The site on this DUF218 domain-containing protein, from unclassified Candidatus Omnitrophota, poses a problem of mixed chemistry. Aromatic and aliphatic side chains lie among acidic and basic ones, so a binder has to cover nonpolar surface while accommodating charges and exposed backbone. All structures and binding outcomes here are computed, and none comes from an experiment.

Target sequence: MQDTVSHAEAAVVLSGLPTSRAFAARDLYRRGIVDAIWVIPEPVAKIEGEMVGDEIFAELIRLRLVDPSAEQWARRLLVAMGVPSDKIVVLPAPAHGTINEARQVRQVFHGRLPERLVLITSKSASRRARYIFRRVFQRDDVEILSYPTPYDPFEAGRWWTAPRNALTVVTEYEKLLINVLTLAMGS

Starting nanobody (VHH): QVQLVETGGGLVQAGGSLRLSCAASGSTFSRYDMGWFRQAPGKEREFVATIFSNGAASYYADSVKGRFTISRDNGKNMVYLQMHSLKPEDTAIYYCAATRSYAPMALESYDYWGQGTQVTVSS

The two are predicted to dock like this:
Amino acid sequence: MQDTVSHAEAAVVLSGLPTSRAFAARDLYRRGIVDAIWVIPEPVAKIEGEMVGDEIFAELIRLRLVDPSAEQWARRLLVAMGVPSDKIVVLPAPAHGTINEARQVRQVFHGRLPERLVLITSKSASRRARYIFRRVFQRDDVEILSYPTPYDPFEAGRWWTAPRNALTVVTEYEKLLINVLTLAMGS
Amino acid sequence: QVQLVETGGGLVQAGGSLRLSCAASGSTFSRYDMGWFRQAPGKEREFVATIFSNGAASYYADSVKGRFTISRDNGKNMVYLQMHSLKPEDTAIYYCAATRSYAPMALESYDYWGQGTQVTVSS
């Protein structure tokens, strides 16, 4: 068995498919890998195309653990799964895009940056999110780790066999290109 | 080392208001998230409110949300808790605390504590 797990002071749950990411954050917390979970607020109803057909999400709505119109539903899910509410911090505002998510996280930690920060994303977005955060934090002494959720319906070895997964991969490369250009123009 | 001293506690009738102050001395106050906690007789110490070191966000326990406001003045090394619409259930010793951890609502995250100030709300 390979011991590859590093401790980090916090995990950041990026906006996106919320059920799979909340499960991953809960796992890291229960394993003692992170001390706190930071959540970027996003209404669930805002995420088109990634949510309908997610049986876990539909079940959580039926159980009233998620309000599709409310903010902070990732926090509500984490609490329902047994993460203490005092270990969950919801950032003060949603951010427009991954670059602005990274900038808000950096601003919140200004003057007290952690040594290590774990990003929780979908498998398809993990390369792009890691790149963006490393660029935003490039002048800081912070190690940015990426933890793609194992609960993501995207499976890297099988993405050709599911049309939805194939479209997701193409879209993420397009977003990466746009983000690289945006960061380069802001330098 | 950060040293914290609370003032402003006292006896007040239900529905009344109080403002607690916390003076910080010692090292870099502006690098700490600041919190208020309270402990009623025979109960465990509980979270009341926290404010980030840069003042960018504040968080409140559900039991005080809408009635209490935390604020800070980094120029004067002060943290305040403005309390309105006080209830007998708010009776407790109130503690100011400081942390650099990333879970500022958790009691165990706080390294520095004041001695506390008594707030008593009569019915």
């Amino acid at each position: 068995m390979q011991d590859t797990v590093s401790h980090a002071e916090a995990a950041v749950v990026l906006s996106g498919l919320p059920t799979s990411r909340a499960f991953a954050a809960r796992d890291l917390y229960r394993r003692g890998i992170v001390d706190a979970i930071w959540v970027i607020p996003e209404p669930v109803a805002k995420i088109e195309g990634e949510m309908v057909g997610d049986e876990i999400f539909a079940e959580l709505i039926r159980l009233r653990l998620v309000d599709p119109s409310a903010e902070q539903w990732a926090r509500r899910l984490l609490v329902a799964m047994g993460v203490p509410s005092d270990k969950i911090v919801v950032l003060p505002a949603p951010a427009h895009g991954t670059i602005n998510e990274a900038r808000q996280v950096r601003q919140v930690f200004h003057g007290r940056l952690p040594e290590r920060l774990v990003l929780i994303t979908s498998k398809s977005a993990s390369r792009r999110a890691r790149y963006i955060f490393r660029r935003v934090f490039q002048r800081d002494d912070v190690e940015i780790l990426s933890y793609p959720t194992p609960y993501d319906p995207f499976e890297a070895g099988r993405w050709w066999t599911a049309p939805r997964n194939a479209l997701t991969v193409v879209t993420e490369y397009e977003k990466l290109l746009i983000n690289v250009l945006t960061l380069a123009m802001g330098s | 080392q950060v040293q914290l001293v609370e003032t402003g506690g006292g006896l007040v009738q239900a529905g009344g208001s109080l403002r607690l102050s916390c003076a910080a001395s010692g090292s870099t106050f502006s690098r700490y998230d600041m919190g208020w906690f309270r402990q009623a007789p025979g109960k465990e110490r509980e979270f009341v409110a926290t404010i980030f070191s840069n003042g960018a966000a504040s968080y409140y326990a559900d039991s005080v949300k809408g009635r209490f406001t935390i604020s800070r003045d980094n120029g004067k090394n002060m943290v305040y808790l403005q309390m309105h619409s006080l209830k007998p259930e708010d009776t407790a010793i109130y503690y100011c605390a400081a942390t650099r951890s990333y879970a500022p609502m958790a009691l165990e995250s706080y390294d520095y504590w004041g001695q506390g100030t008594q707030v008593t709300v009569s019915s």

Numbering is sequential along each chain. Each design makes replacements in the parent, the best nanobody so far, beginning with the starting sequence.

Replacing Ala103 in CDR3, Ala103 to Leu, gives a predicted loss. Alanine rests against target Lys87, and leucine keeps that contact while reaching target Asp35 and Ala36. Binder Arg31 also loses its hydrogen bond to the backbone of target Gly111. The extra bulk may shift the loops unfavorably, despite touching more surface.

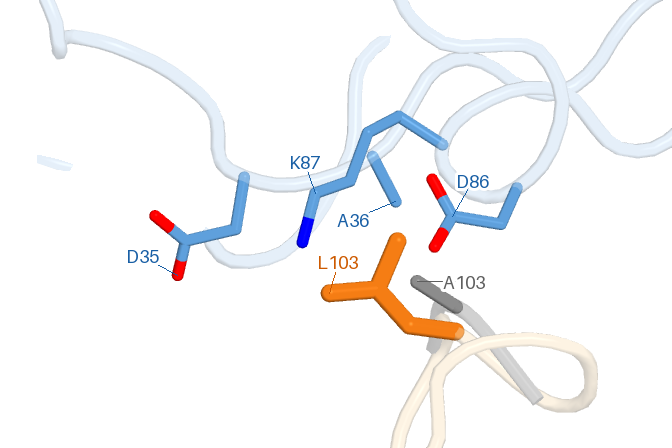
Ala103 to Leu beside target Asp35, Ala36, Asp86 and Lys87, with the old side chain gray, the new one orange and target residues blue. Throughout, dashed lines are the polar contacts of just the one model drawn; a bond that most other predictions lack is treated as absent in the text.

Phe52 to Asp in CDR2, with Tyr102 to Glu and Ala103 to Lys in CDR3, brings a large predicted loss. In the parent, Phe52 lies against target Trp38 and Val108, while Tyr102 nestles among target Glu9, Phe109, Arg112 and Pro114. The variant cannot be placed reliably. Burying charges where rings sat is probably costly, though no single replacement can be blamed.

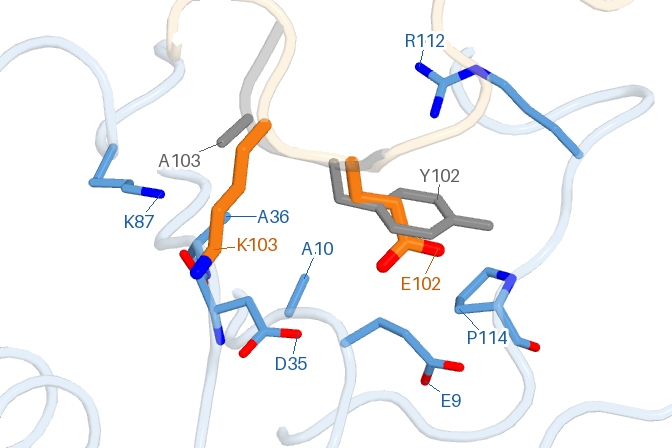
Tyr102 to Glu and Ala103 to Lys, overlaid on the parent's pose near target Glu9, Lys87 and Arg112.

Arg100 to Gln in CDR3 leaves predicted binding about unchanged. Arginine only grazes target Gly111 and Arg112, and glutamine still brushes Arg112. Binder Arg31 again loses its hydrogen bond, which suggests that this bond matters little. The parent is retained.

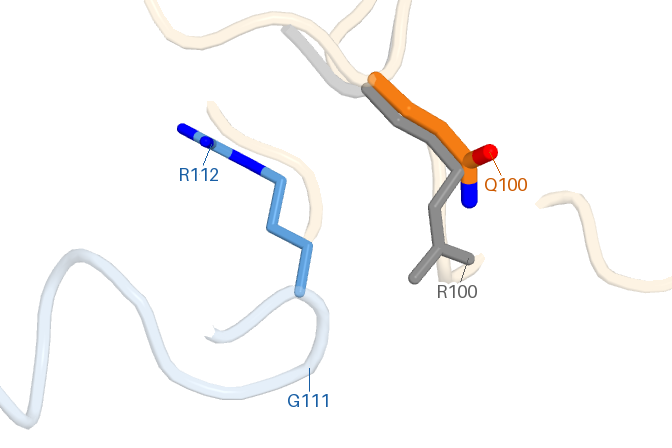
Arg100 to Gln near target Gly111 and Arg112.

Combining Arg31 to Lys in CDR1 with Tyr102 to Ser produces a predicted loss. Lysine lacks the bond to target Gly111. Serine preserves the backbone hydrogen bond to target Trp38, but gives up packing with Phe109, Arg112 and Pro114 and bonds to the Arg112 and Leu113 backbone. The missing ring is a plausible cause, although it is not isolated here.

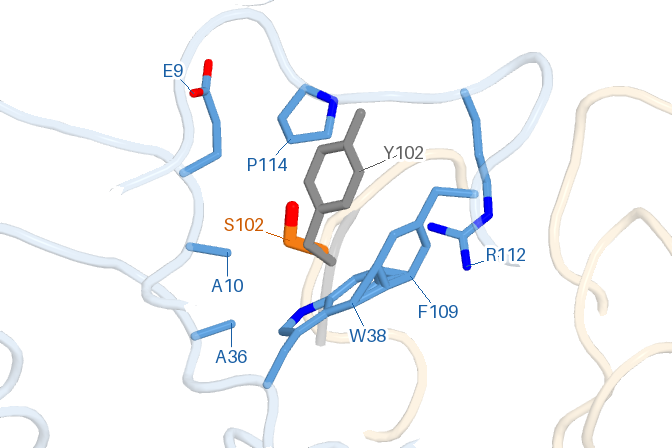
Tyr102 to Ser among target Glu9, Trp38, Phe109, Arg112 and Pro114.

Ala57 to Ser in CDR2 and Glu108 to Tyr in CDR3 together cause a large predicted loss. The parent's Ala57 touches target Pro92, and its Glu108 forms a salt bridge with target Lys87. No dependable complex emerges, so added polarity at one position and lost charge at the other both remain possible explanations.

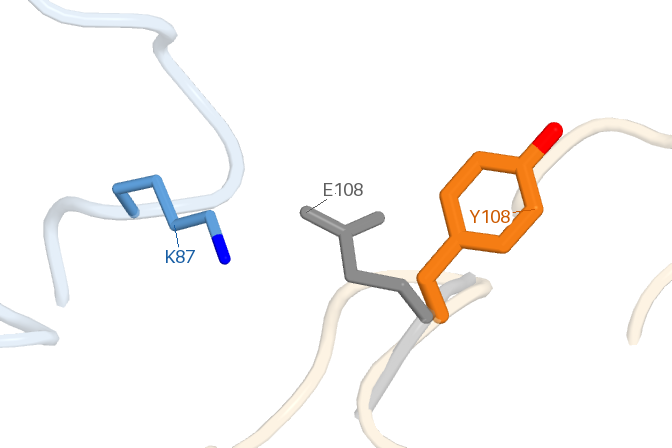
Glu108 to Tyr, overlaid on the parent's pose beside target Lys87.

With Ala106 to Tyr in CDR3, the predicted loss is large. Alanine's methyl group sits against target Asp86, whereas the variant's placement is uncertain. There is probably too little room for a phenol ring.

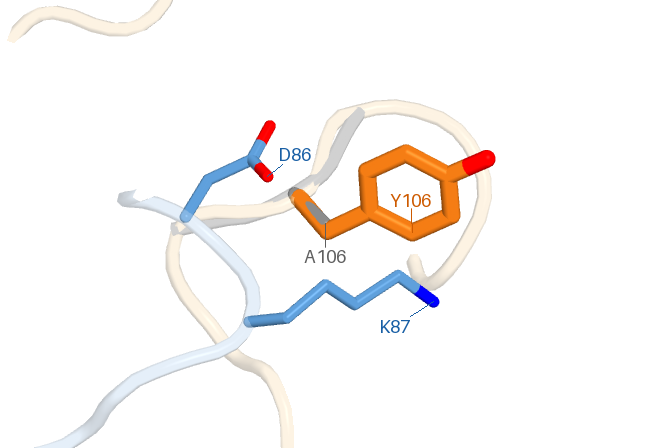
Ala106 to Tyr near target Asp86 and Lys87.

Phe52 to Ile and Tyr59 to Lys, both in CDR2, result in a large predicted loss. The parent's Tyr59 covers Val89 and Val90 on a target strand and hydrogen-bonds to the Val90 backbone. Lysine may suit this nonpolar patch poorly, but the variant has no trustworthy pose, and removing the Phe52 ring could also contribute.

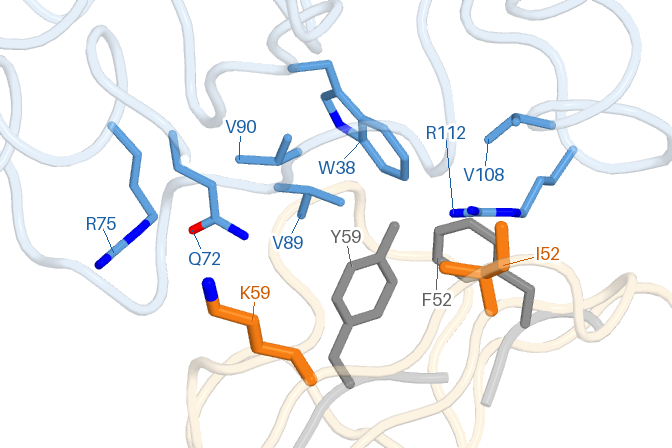
Tyr59 to Lys and Phe52 to Ile, with target Trp38, Val89, Val90 and Val108.

Ser101 to Arg in CDR3 yields a predicted gain and is carried into the new parent. Serine makes a backbone hydrogen bond to target Arg112, which arginine merely skims, and binder Arg31 loses its bond to target Gly111. These contacts do not explain the gain.

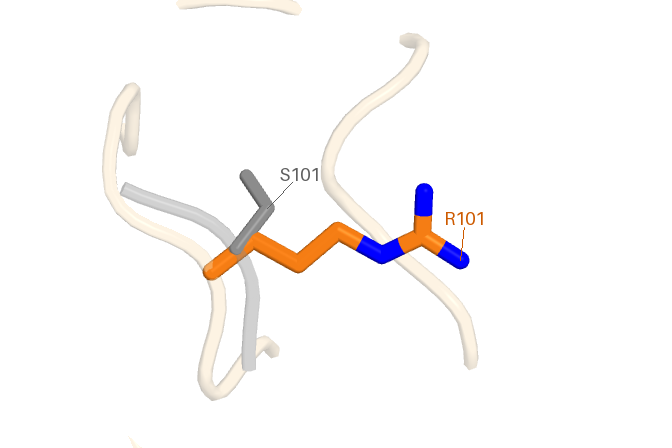
Ser101 to Arg, with no target residue near enough to draw.

Glu108 to Arg leads to a large predicted loss. Glutamate pairs with target Lys87 despite lying near the acidic Asp86, while arginine finds no lasting partner. Binder Arg100 also loses its contacts with target Gly111 and Arg112, and binder Pro104 leaves target Val89. Reversing the charge probably turns attraction to Lys87 into repulsion and unsettles the loop.

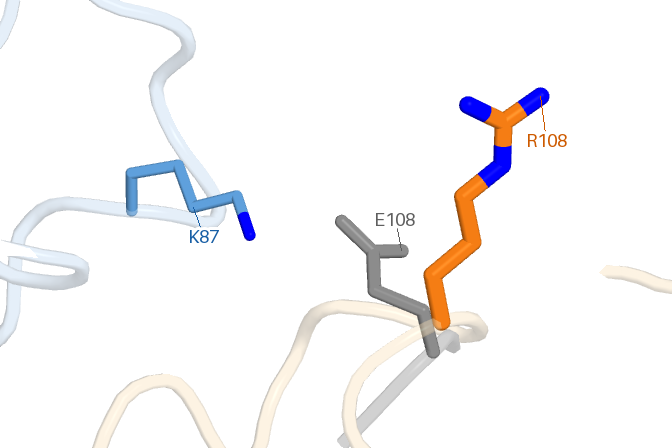
Glu108 to Arg beside target Lys87.

Glu108 to Asp is predicted to be roughly neutral and is not adopted. The shorter acid keeps the salt bridge to target Lys87 and avoids the close approach to Asp86, although binder Pro104 loses contact with target Val89. Negative charge appears to matter more here than length.

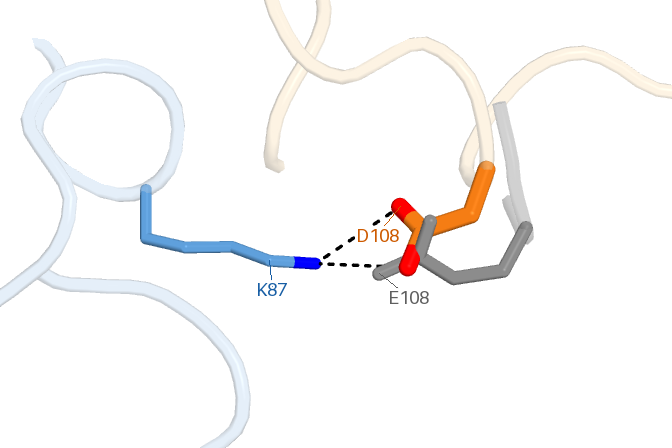
Glu108 to Asp beside target Lys87.

Tyr102 to Ser, now on its own, gives a large predicted loss. Serine hydrogen-bonds to target Glu9 and retains the backbone bond to Trp38, but no longer reaches Phe109, Arg112, Leu113 or Pro114. Packing by binder Arg31 and Pro104 also disappears. The new polar contact apparently cannot compensate for the space the ring vacates.

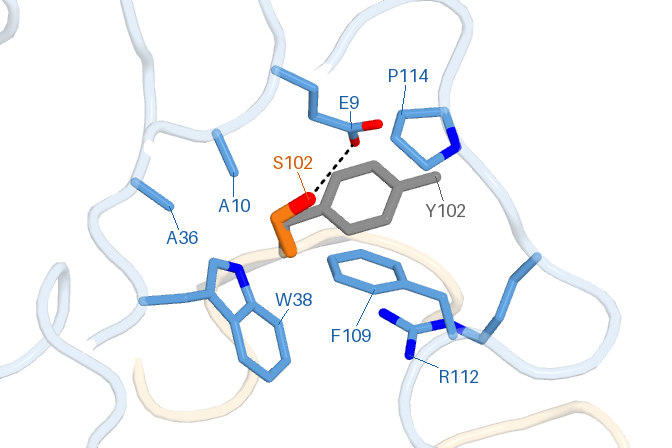
Tyr102 to Ser, with target Glu9, Trp38, Phe109 and Pro114.

Changing CDR2 by Phe52 to Ile, Asn54 to Asp and Tyr59 to Leu incurs a large predicted loss. In this parent, Phe52 touches target Trp38, Val89 and Val108, and Asn54 lightly meets target Gln107. Leucine cannot supply tyrosine's side-chain hydrogen bond to target Val90, but the variant's pose is unresolved and the effects cannot be separated.

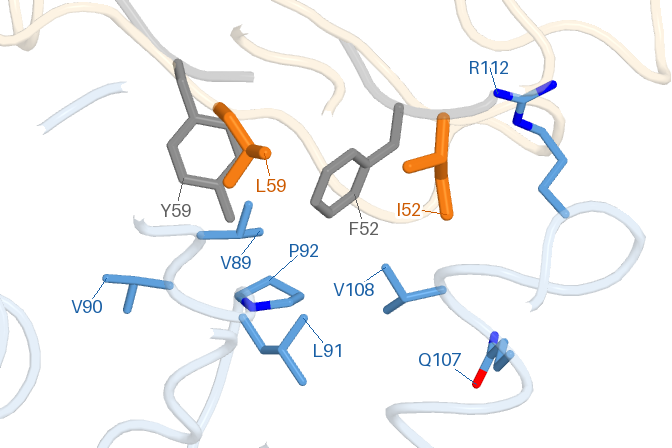
Phe52 to Ile and Tyr59 to Leu, with target Val89, Val90, Pro92 and Val108.

For Tyr102 to His with Pro104 to Val in CDR3, the outcome is a large predicted loss. Histidine offers a smaller, more polar ring to the surface around target Phe109. Valine removes a proline that touches target Val89 and may stiffen the loop. Either could explain why no convincing arrangement is found.

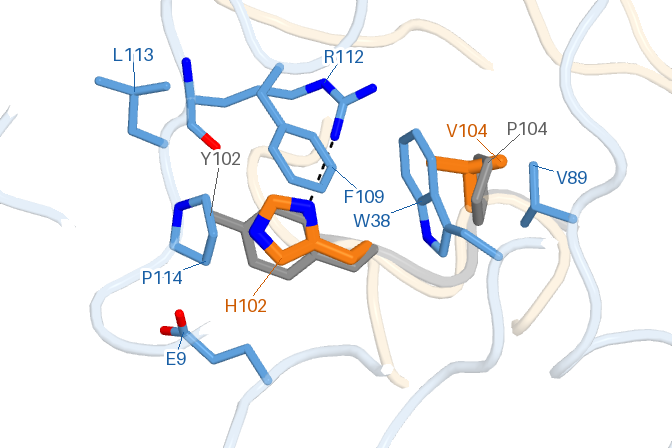
Tyr102 to His and Pro104 to Val, with target Trp38, Val89 and Phe109.

Asn54 to Gln paired with Tyr102 to Lys shows a large predicted loss. The parent's Asn54 makes only marginal contact, while lysine would bring a positive charge near target Arg112 and the nonpolar Phe109 and Pro114. That mismatch is a tentative explanation, since the replacements come together and the binding geometry is uncertain.

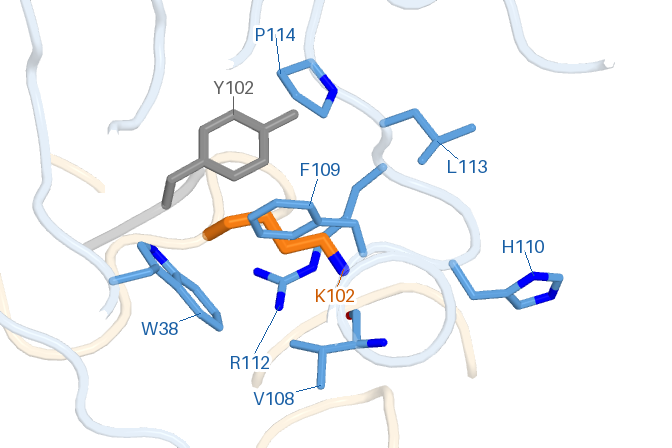
Tyr102 to Lys, overlaid on the parent's pose near target Phe109, Arg112 and Pro114.

Phe52 to Leu, Tyr102 to Phe and Glu108 to Asp produce a predicted gain, and all pass into the parent. Leucine still meets target Trp38 and Val108, and aspartate pairs with target Lys87 without crowding Asp86. Phenylalanine keeps the ring's packing and adds target Leu113, but lacks tyrosine's bonds to the Arg112 and Leu113 backbone. Binder Arg100 loses its bond to target Gly111. The hydroxyl thus seems dispensable, although the gain belongs to the combination.

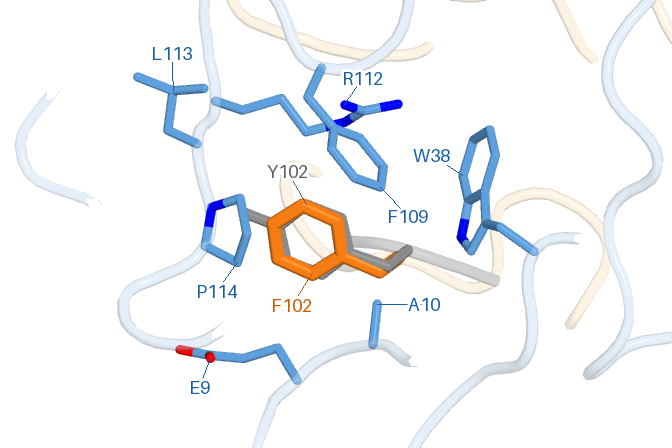
Tyr102 to Phe among target Glu9, Trp38, Phe109, Arg112, Leu113 and Pro114.

In CDR1, Thr28 to Gly and Asp33 to Phe bring a predicted gain, and both are kept. Position 28 has no persistent target contact before or after. Position 33 trades a salt bridge with target Arg112 for packing against it, plausibly because aromatic faces suit arginine's flat cation. Binder Asn54 gains packing and a hydrogen bond with target His110, and binder Arg100 gains a backbone bond to Arg112. Binder Phe102 and Pro104 let go of target Leu113 and Val89, respectively. Neither replacement is tested alone.

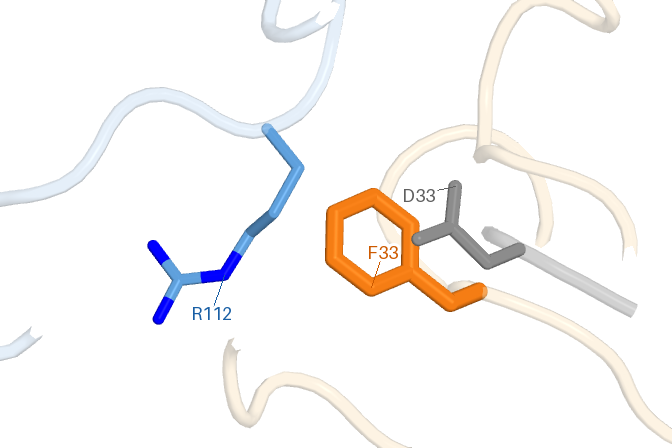
Asp33 to Phe beside target Arg112.

This design is the best overall, with a large predicted gain over the start and a confidently modelled interface. It carries Thr28 to Gly, Asp33 to Phe, Phe52 to Leu, Ser101 to Arg, Tyr102 to Phe and Glu108 to Asp.

Final sequence: QVQLVETGGGLVQAGGSLRLSCAASGSGFSRYFMGWFRQAPGKEREFVATILSNGAASYYADSVKGRFTISRDNGKNMVYLQMHSLKPEDTAIYYCAATRRFAPMALDSYDYWGQGTQVTVSS

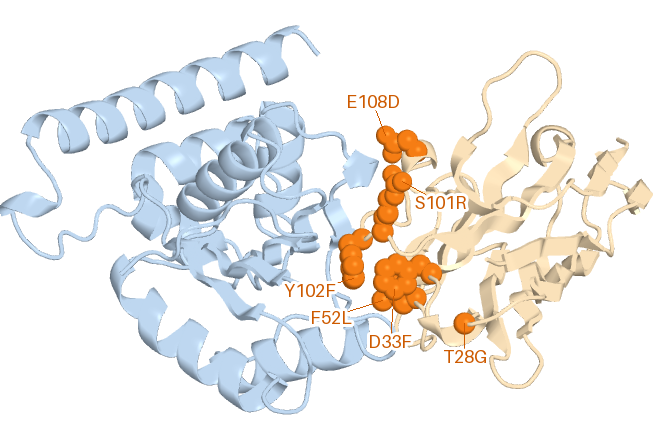
The final complex, with the target pale blue, the binder pale orange and side chains that differ from the start as orange spheres.

The predictions favor phenylalanine or tyrosine at binder position 102, with the ring against target Phe109, Arg112 and Pro114 and the backbone bonded to Trp38. They also favor an acid at binder position 108 facing target Lys87, and small alanines at binder positions 103 and 106. In CDR2, the favored designs have leucine or phenylalanine at 52 against target Trp38 and Val108, and keep Tyr59 along target Val89 and Val90, though this evidence comes from combined replacements. Binder Arg101 is favored for unclear reasons, and Phe33 is favored in company with Gly28. The clearest things to avoid are serine at 102, a positive charge at 108 and added bulk at 103 or 106. Charged replacements at 52, 59 or 102 also warrant caution, since every design containing one shows a large predicted loss.